User: I'd like to understand what makes a binder better against one particular target. What is the target, and where does the binder sit?

Reply: The target is a pyridoxamine 5'-phosphate oxidase family protein from Nitrososphaerota, possibly one domain of it. The site mixes several characters. Strand residues V23, V37, P38 and V39 offer a greasy strip, with H35 and N40 alongside. Lysines K57 and K58 add positive charge, D53 and D116 add negative charge, and W112 and W118 supply aromatic surface.

User: Here are the two chains I'm starting from.
Target: MKGSNKQVKFTKKEVSFLIENEVCRVATSHNDIPHIVPVNYIHENDFLYFATDYNTKKYKNLEKNKRIAVIIDVYNSSLNNKAVVIQGTADLVETGEEFKRLYKIFERKFEWVRNDPWRGGEAPFVKVQSGNKVSWGLEDS
Starting binder, a minibinder of 86 residues: MTLREKLMRLAAQAAKKQGMTLREFLKANSPLGDLIEKAKADDVTDEDLENLLENGDFSRGDFSSSYGLTSKIVRQLKREWREVKQ
How does this binder hold on, and how far can I trust the answers?

Reply: In the model, binder D57 pairs with target K58, binder R60 with target D53, and binder R75 with target D53 and D116. Binder F63 lies against target V23 and P38. As for trust, the structures are modelled, and every verdict on binding is computed from how a structure prediction model judged the interface; nothing here is measured.

User: Let's begin with F63I, in the binder's loop. Would it likely compromise the hold of the binder on the target?

Reply: Unlikely; the predicted hold tightens. F63 touches target V23 and P38. I63 keeps both, adds V39, and forms a backbone-to-backbone hydrogen bond with P38. A compact aliphatic side chain probably suits this greasy strip better than an aromatic ring. I63 carries forward as part of the running best.

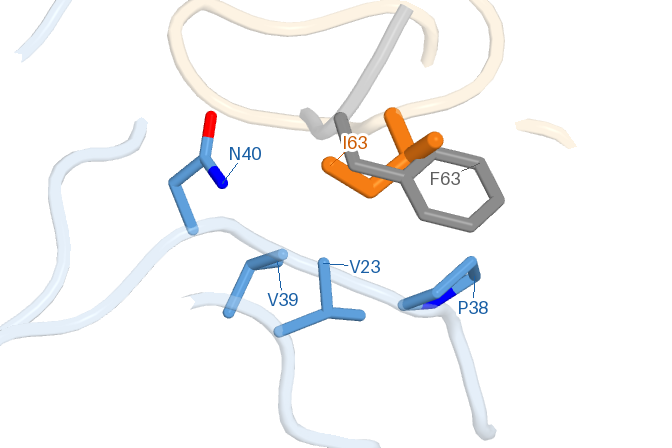
F63I in close-up, with the old side chain gray, the new one orange, and target residues V23, P38, V39 and N40 blue. Only one of the repeated predictions is pictured each time, with dashes for its possible hydrogen bonds; a bond that most other predictions lack is treated as absent in the text.

User: For my report I need a short answer, if you would be so kind: what is the expected effect of N55L/D62S/S66Q on binding? The first is in a helix, the other two in the loop.

Reply: Expected to enhance binding. Binder L55 keeps the backbone hydrogen bond to target H35 that N55 made. S62 gives up D62's salt bridge with target K58, though binder D57 still holds that lysine. Q66 stays against target W112, as S66 did, and adds a hydrogen bond to N40, perhaps because its longer polar side chain reaches further. The three arrive together, so none can claim the credit alone. All three join the running best.

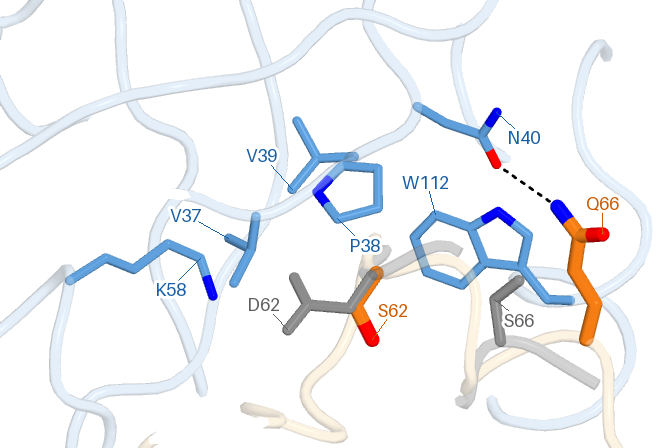
D62S and S66Q in close-up, with target residues V37, P38, V39, N40, K58 and W112.

User: Next is E54G/S59T/R75Q, spread over two helices and the loop. Would you keep the variant or drop it?

Reply: Drop it; predicted binding suffers badly. In the running best, E54 bonds to target H35 through its backbone and pairs with K60, S59 hydrogen-bonds to K58, and R75 pairs with D116 while resting on D53. The mutant has no reliable modelled pose, so its new contacts can't be read. One likely factor is that R75Q removes a positive charge facing two target acids, but the trial doesn't separate the three substitutions.

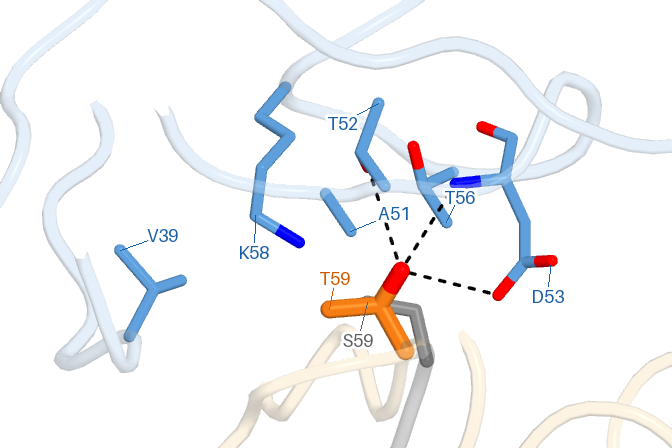
S59T in close-up, with target residues V39, A51, T52, D53, T56 and K58.

User: hey, S30P, over in helix 3: good idea or bad idea for binding?

Reply: Neither, really. Predicted binding holds about steady. Neither S30 nor P30 makes a steady contact with the target, which fits a position away from the interface. The running best keeps S30.

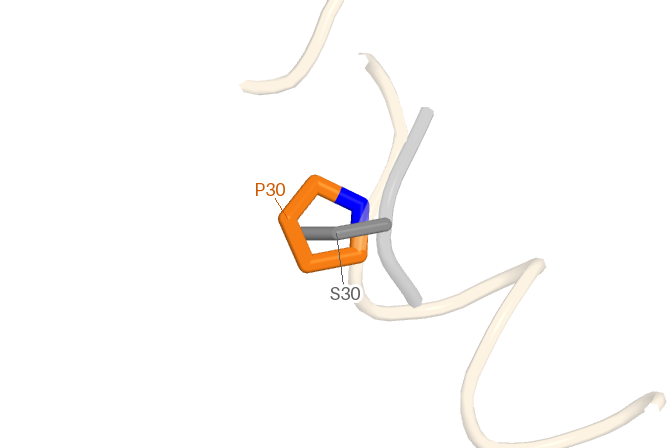
S30P in close-up, with no target residue close enough to be drawn.

User: Would I73V, in the binder's last helix, likely compromise the hold on the target?

Reply: Yes, the model expects it to be badly compromised. That is surprising, because neither I73 nor V73 touches the target steadily. Elsewhere, binder D57 trades its contact with target V37 for H35, T56 and the backbone of K57, and binder Q66 loses its hydrogen bond to N40. These shifts hint at a disturbed loop, but the contacts don't really explain so large a drop. I73 stays.

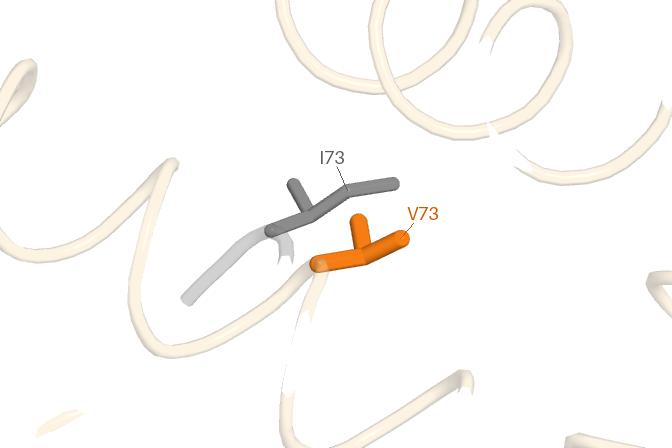
I73V in close-up, with no target residue close enough to be drawn.

User: A short answer again, please: what is the expected effect of L55N/R60K/K78F on binding?

Reply: Expected to diminish binding, and by a wide margin. K60 in the binder keeps R60's salt bridge and backbone hydrogen bond with target D53, and even touches more residues, A51, T52 and W112 among them. N55 still bonds to target H35. F78, however, loses K78's hydrogen bond to the backbone of target N55, as expected of a side chain with no polar group. Binder R75 also loses its contacts with D53 and D116. Which substitution does the harm is not resolved, and none is kept.

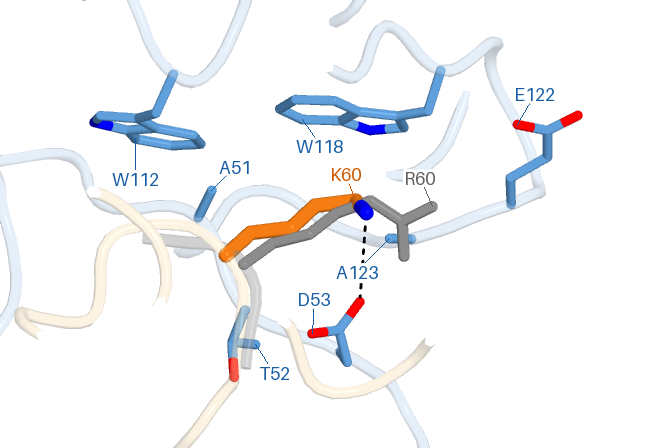
R60K in close-up, with target residues A51, T52, D53, W112, W118, E122 and A123.

User: Now L55S/S59A/R75Q/R82K. Would you keep this one or drop it?

Reply: Drop it; predicted binding falls a long way. Before the change, binder S59 hydrogen-bonds to target K58 and R75 pairs with D116, while R82 sits only at the edge, near target N55. The modelled pose is too uncertain to show what replaces them. Alanine at 59 has no hydroxyl with which to bond K58, which may contribute, but four substitutions changed at once. The running best stands.

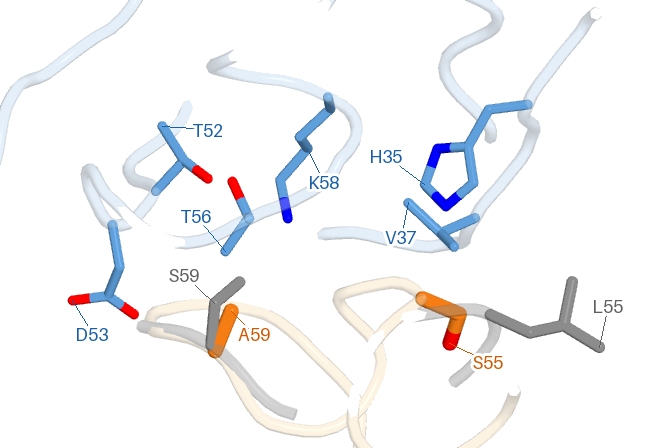
S59A and L55S in close-up, with target residues H35, V37, T52, D53, T56 and K58.

User: hey, R60Q on its own, in the loop: good idea or bad idea for binding?

Reply: Bad idea; predicted binding drops sharply. R60 is a busy residue. It pairs with target D53, bonds to it through the backbone as well, and lies against W118 and A123. Glutamine is polar but uncharged, so it can't form that salt bridge, which is the likeliest reason for the fall. The mutant's own pose is not dependable. Since this is a single substitution, the loss does belong to position 60, and R60 stays.

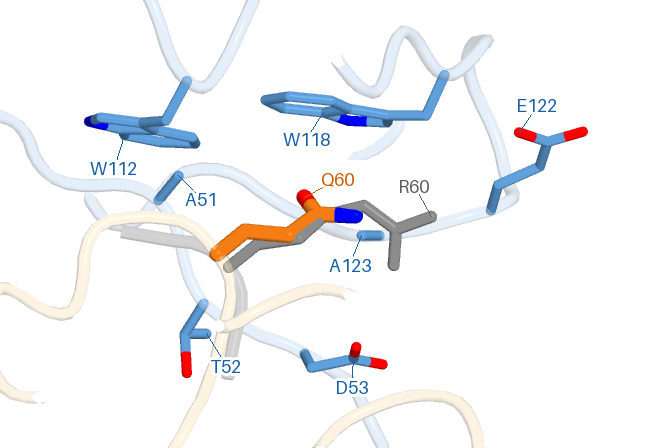
R60Q in close-up, with target residues A51, T52, D53, W112, W118, E122 and A123.

User: Would D57Q/R60W/K72Y likely compromise the hold of the binder on the target?

Reply: Yes, the predicted hold weakens greatly. D57 touches target V37 and pairs with K58, R60 pairs with D53, and K72 only skims D116. No trustworthy pose emerges for the mutant. Q57 and W60 both lack the charge of the residue they replace, so two salt bridges probably go at once. The part played by K72Y can't be told apart. Nothing carries forward.

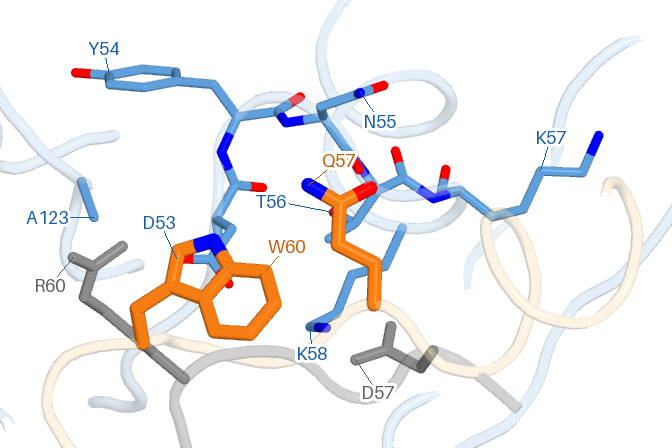
R60W and D57Q in close-up, laid onto the earlier design's pose, with target residues D53, Y54, N55, T56, K57, K58 and A123.

User: For the report once more: what is the expected effect of L55H/I63V/K72E/R75K on binding?

Reply: Expected to diminish binding severely. In the running best, I63 covers target V23 and P38, L55 bonds to H35 through its backbone, and R75 works against D53 and D116. The mutant's interface can't be modelled with confidence. One plausible problem is K72E, which places a negative charge near target D116, itself negative. The result doesn't condemn I63V or any other single member of the group. All four are left out.

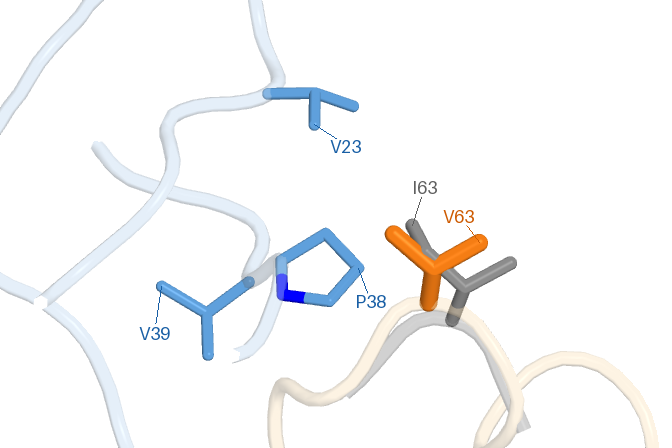
I63V in close-up, with target residues V23, P38 and V39.

User: And D57W/S59A/R75K? Would you keep it or drop it?

Reply: Drop it; predicted binding suffers heavily. Binder D57 and S59 both engage target K58, one by salt bridge and the other by hydrogen bond. Tryptophan and alanine can do neither, so K58 probably loses two partners. R75K keeps its positive charge, yet its effect is hidden within the group, and the new pose is unclear. The running best is unchanged.

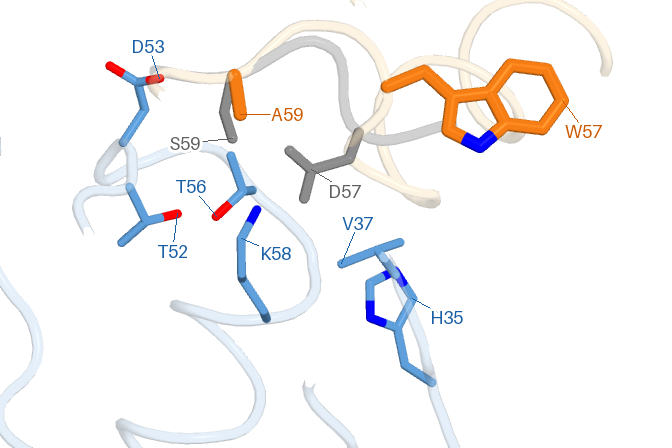
S59A and D57W in close-up, with target residues H35, V37, T52, D53, T56 and K58.

User: hey, S65A/Q66R/K78R/R82K: good idea or bad idea for binding?

Reply: Bad idea; the model has binding dropping far. This time the contacts are readable. Q66 held target N40 and W112, and R66 holds neither steadily. A65 loses S65's light touch on W112. R78 rests on target N55 instead of hydrogen-bonding to its backbone, and K82 lies near K60, a like charge. Losing the grip around N40 and W112 may matter most, though other loop contacts appear and the trial can't rank the four. None is adopted.

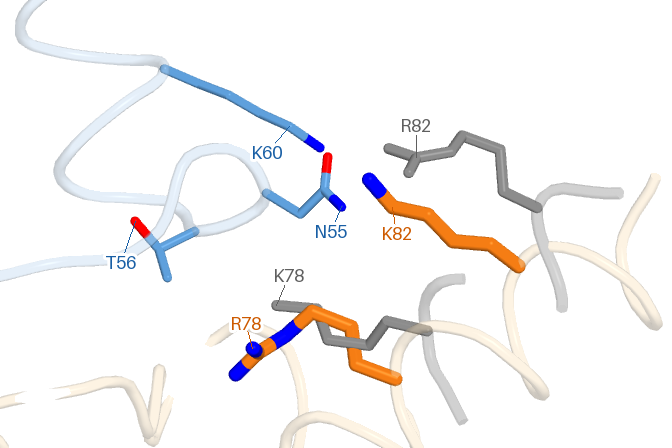
K78R and R82K in close-up, with target residues N55, T56 and K60.

User: Would D57K/R60M/R82Q likely compromise the binder's hold?

Reply: Yes, very much so by prediction. D57 and R60 are the binder's charged partners for target K58 and D53. K57 would put a positive charge where K58 is already positive, so repulsion is a fair guess. M60 carries no charge for D53. The modelled pose is unreliable, and the share due to R82Q is unknown. D57, R60 and R82 all remain.

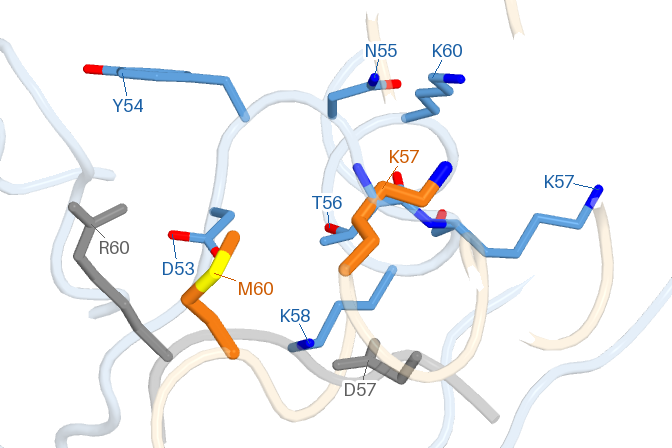
R60M and D57K in close-up, laid onto the earlier design's pose, with target residues D53, Y54, N55, T56, K57, K58 and K60.

User: Briefly, for the report: what is the expected effect of R60Q/I63F/S65L/K72R on binding?

Reply: Expected to diminish binding strongly. R60Q already did so alone, and the missing charge opposite target D53 could account for much of this result too. I63F brings back the starting aromatic residue against V23 and P38, S65L alters a spot that skims W112, and K72R keeps its charge near D116. With no firm pose, their separate effects stay unknown. The running best holds its place.

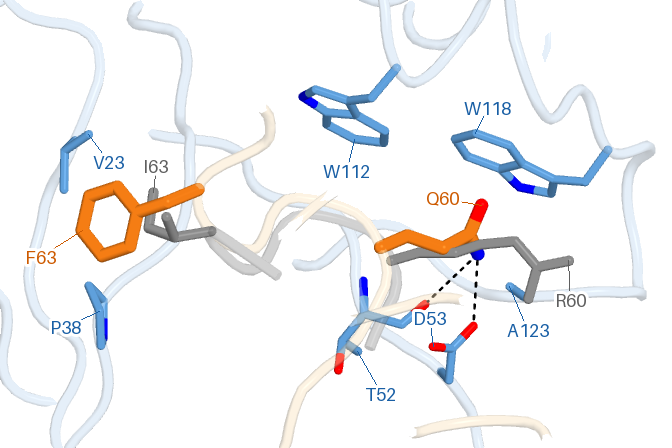
R60Q and I63F in close-up, with target residues V23, P38, T52, D53, W112, W118 and A123.

User: S59N/G61Y/K72N next, two in the loop and one in the last helix. Keep or drop?

Reply: Drop it; predicted binding is much poorer. G61 has no side chain and meets target N40 backbone to backbone, while S59 bonds to K58. Tyrosine at 61 adds a great deal of bulk where the chains run close, and a clash is a reasonable suspicion. The uncertain pose can't confirm it, and S59N or K72N may share the blame. G61 stays.

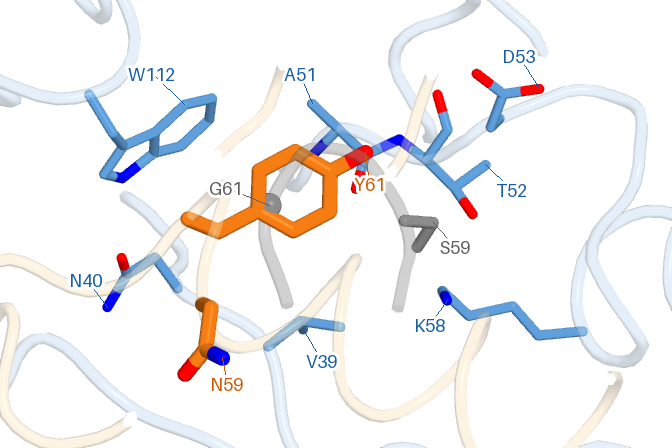
G61Y and S59N in close-up, with target residues V39, N40, A51, T52, D53, K58 and W112.

User: hey, E54Q/D57E/Q66L/K78E: good idea or bad idea for binding?

Reply: Bad idea; predicted binding drops steeply. Q66 hydrogen-bonds to target N40, and leucine has no polar group to replace that bond, which is one probable cost. E57 keeps the negative charge of D57 on a longer side chain, while E78 reverses the charge of K78, which bonds to the backbone of target N55. No pose is firm enough to say how each behaves. All four are set aside.

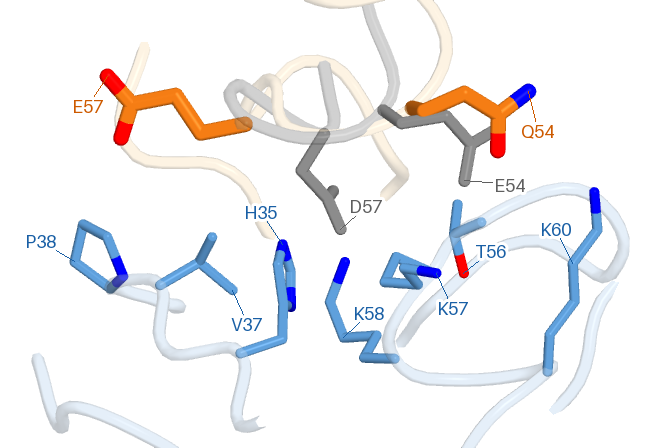
E54Q and D57E in close-up, with target residues H35, V37, P38, T56, K57, K58 and K60.

User: Would D42P/E54D/I63V/R82K likely compromise the hold of the binder on the target?

Reply: Unlikely; the predicted hold tightens. D54 keeps the backbone hydrogen bond to target H35 and swaps E54's salt bridge with K60 for contact with K57. V63 gives up V23 but stays on P38 and gains a backbone-to-backbone hydrogen bond with it. Valine is still small and aliphatic, which probably suits the strip. Position 42 has no steady target contact before or after, and K82 loses only R82's faint touch on target N55. The gain belongs to the group, and all four join the running best.

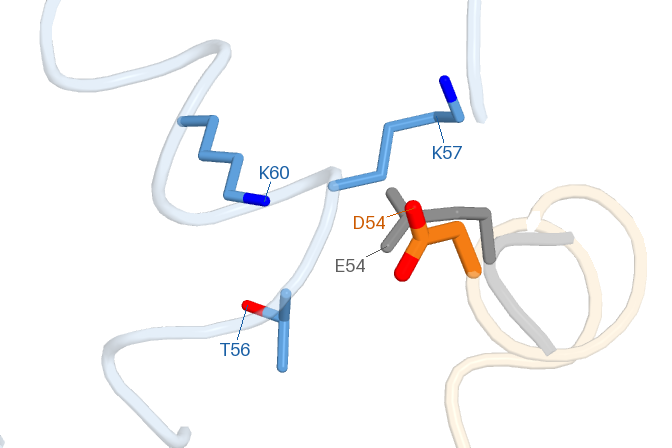
E54D in close-up, with target residues T56, K57 and K60.

User: And R75F, made on that updated design: what is the expected effect on binding?

Reply: Expected to diminish binding by a large margin. R75 rests on target D53 and pairs with D116. F75 leans on target N55 instead. Binder K72 picks up a salt bridge with D116, but that evidently doesn't make up for the change in the model. Phenylalanine has no charge to offer the two acids, the simplest explanation. It is a lone substitution, so the loss belongs to position 75, and R75 stays.

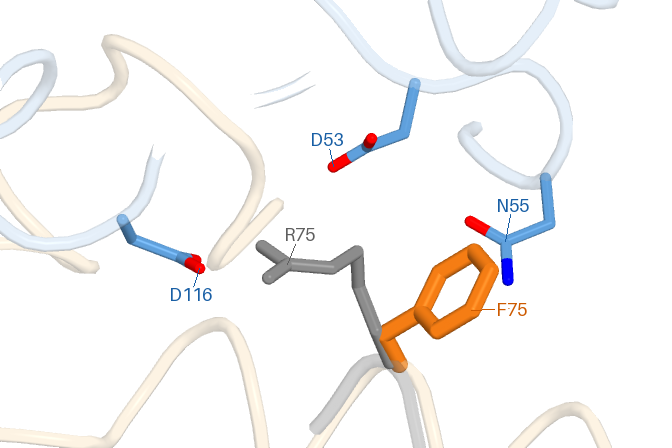
R75F in close-up, with target residues D53, N55 and D116.

User: So which design comes out on top, and how does it compare with the start?

Reply: It is the D42P/E54D/I63V/R82K mutant, which also carries L55, S62 and Q66 from earlier. It is predicted to bind far better than the starting design, with a confidently modelled interface.
Final binder: MTLREKLMRLAAQAAKKQGMTLREFLKANSPLGDLIEKAKAPDVTDEDLENLLDLGDFSRGSVSSQYGLTSKIVRQLKREWKEVKQ

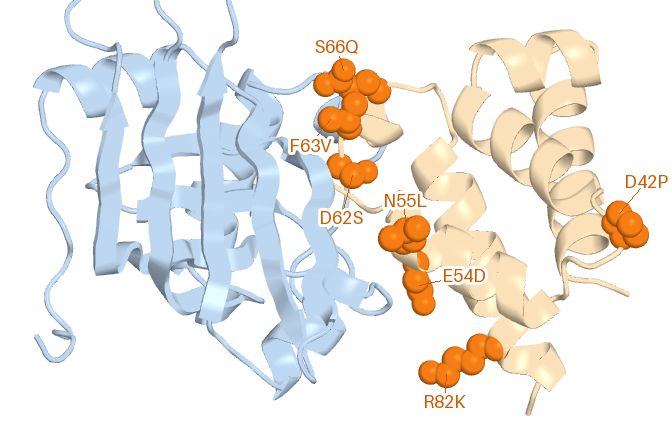
The whole final complex, with the target pale blue, the binder pale orange, and side chains that differ from the start shown as orange spheres.

User: What, then, does this target want from a binder?

Reply: Above all, the predictions favor matched charges. Binder position 60 wants arginine for target D53: glutamine alone is costly, and lysine, tryptophan and methionine appear only in losing groups. Position 75 also wants arginine, facing D53 and D116. Phenylalanine alone fails there, while glutamine and lysine fail only in company. Position 57 favors aspartate for K58; every replacement lost, glutamate included, but always alongside other changes.

Position 63 wants a small aliphatic side chain against P38. Isoleucine beats phenylalanine on its own, and valine appears in one losing group and one winning group. Around it, the predictions favor keeping serine at 59 for K58, glycine at 61 beside N40, glutamine at 66 near N40 and W112, and lysine at 78 for the backbone of N55. That evidence is softer, since those positions never changed alone. At 54 and 55, the backbone bonds to H35 persist in the best design with aspartate and leucine.

What to avoid is stripping or reversing charge opposite D53, D116 or K58, and adding bulk at 61. Distance from the target is no guarantee of safety either: S30P is neutral, yet I73V is predicted to be very damaging for reasons the contacts don't show.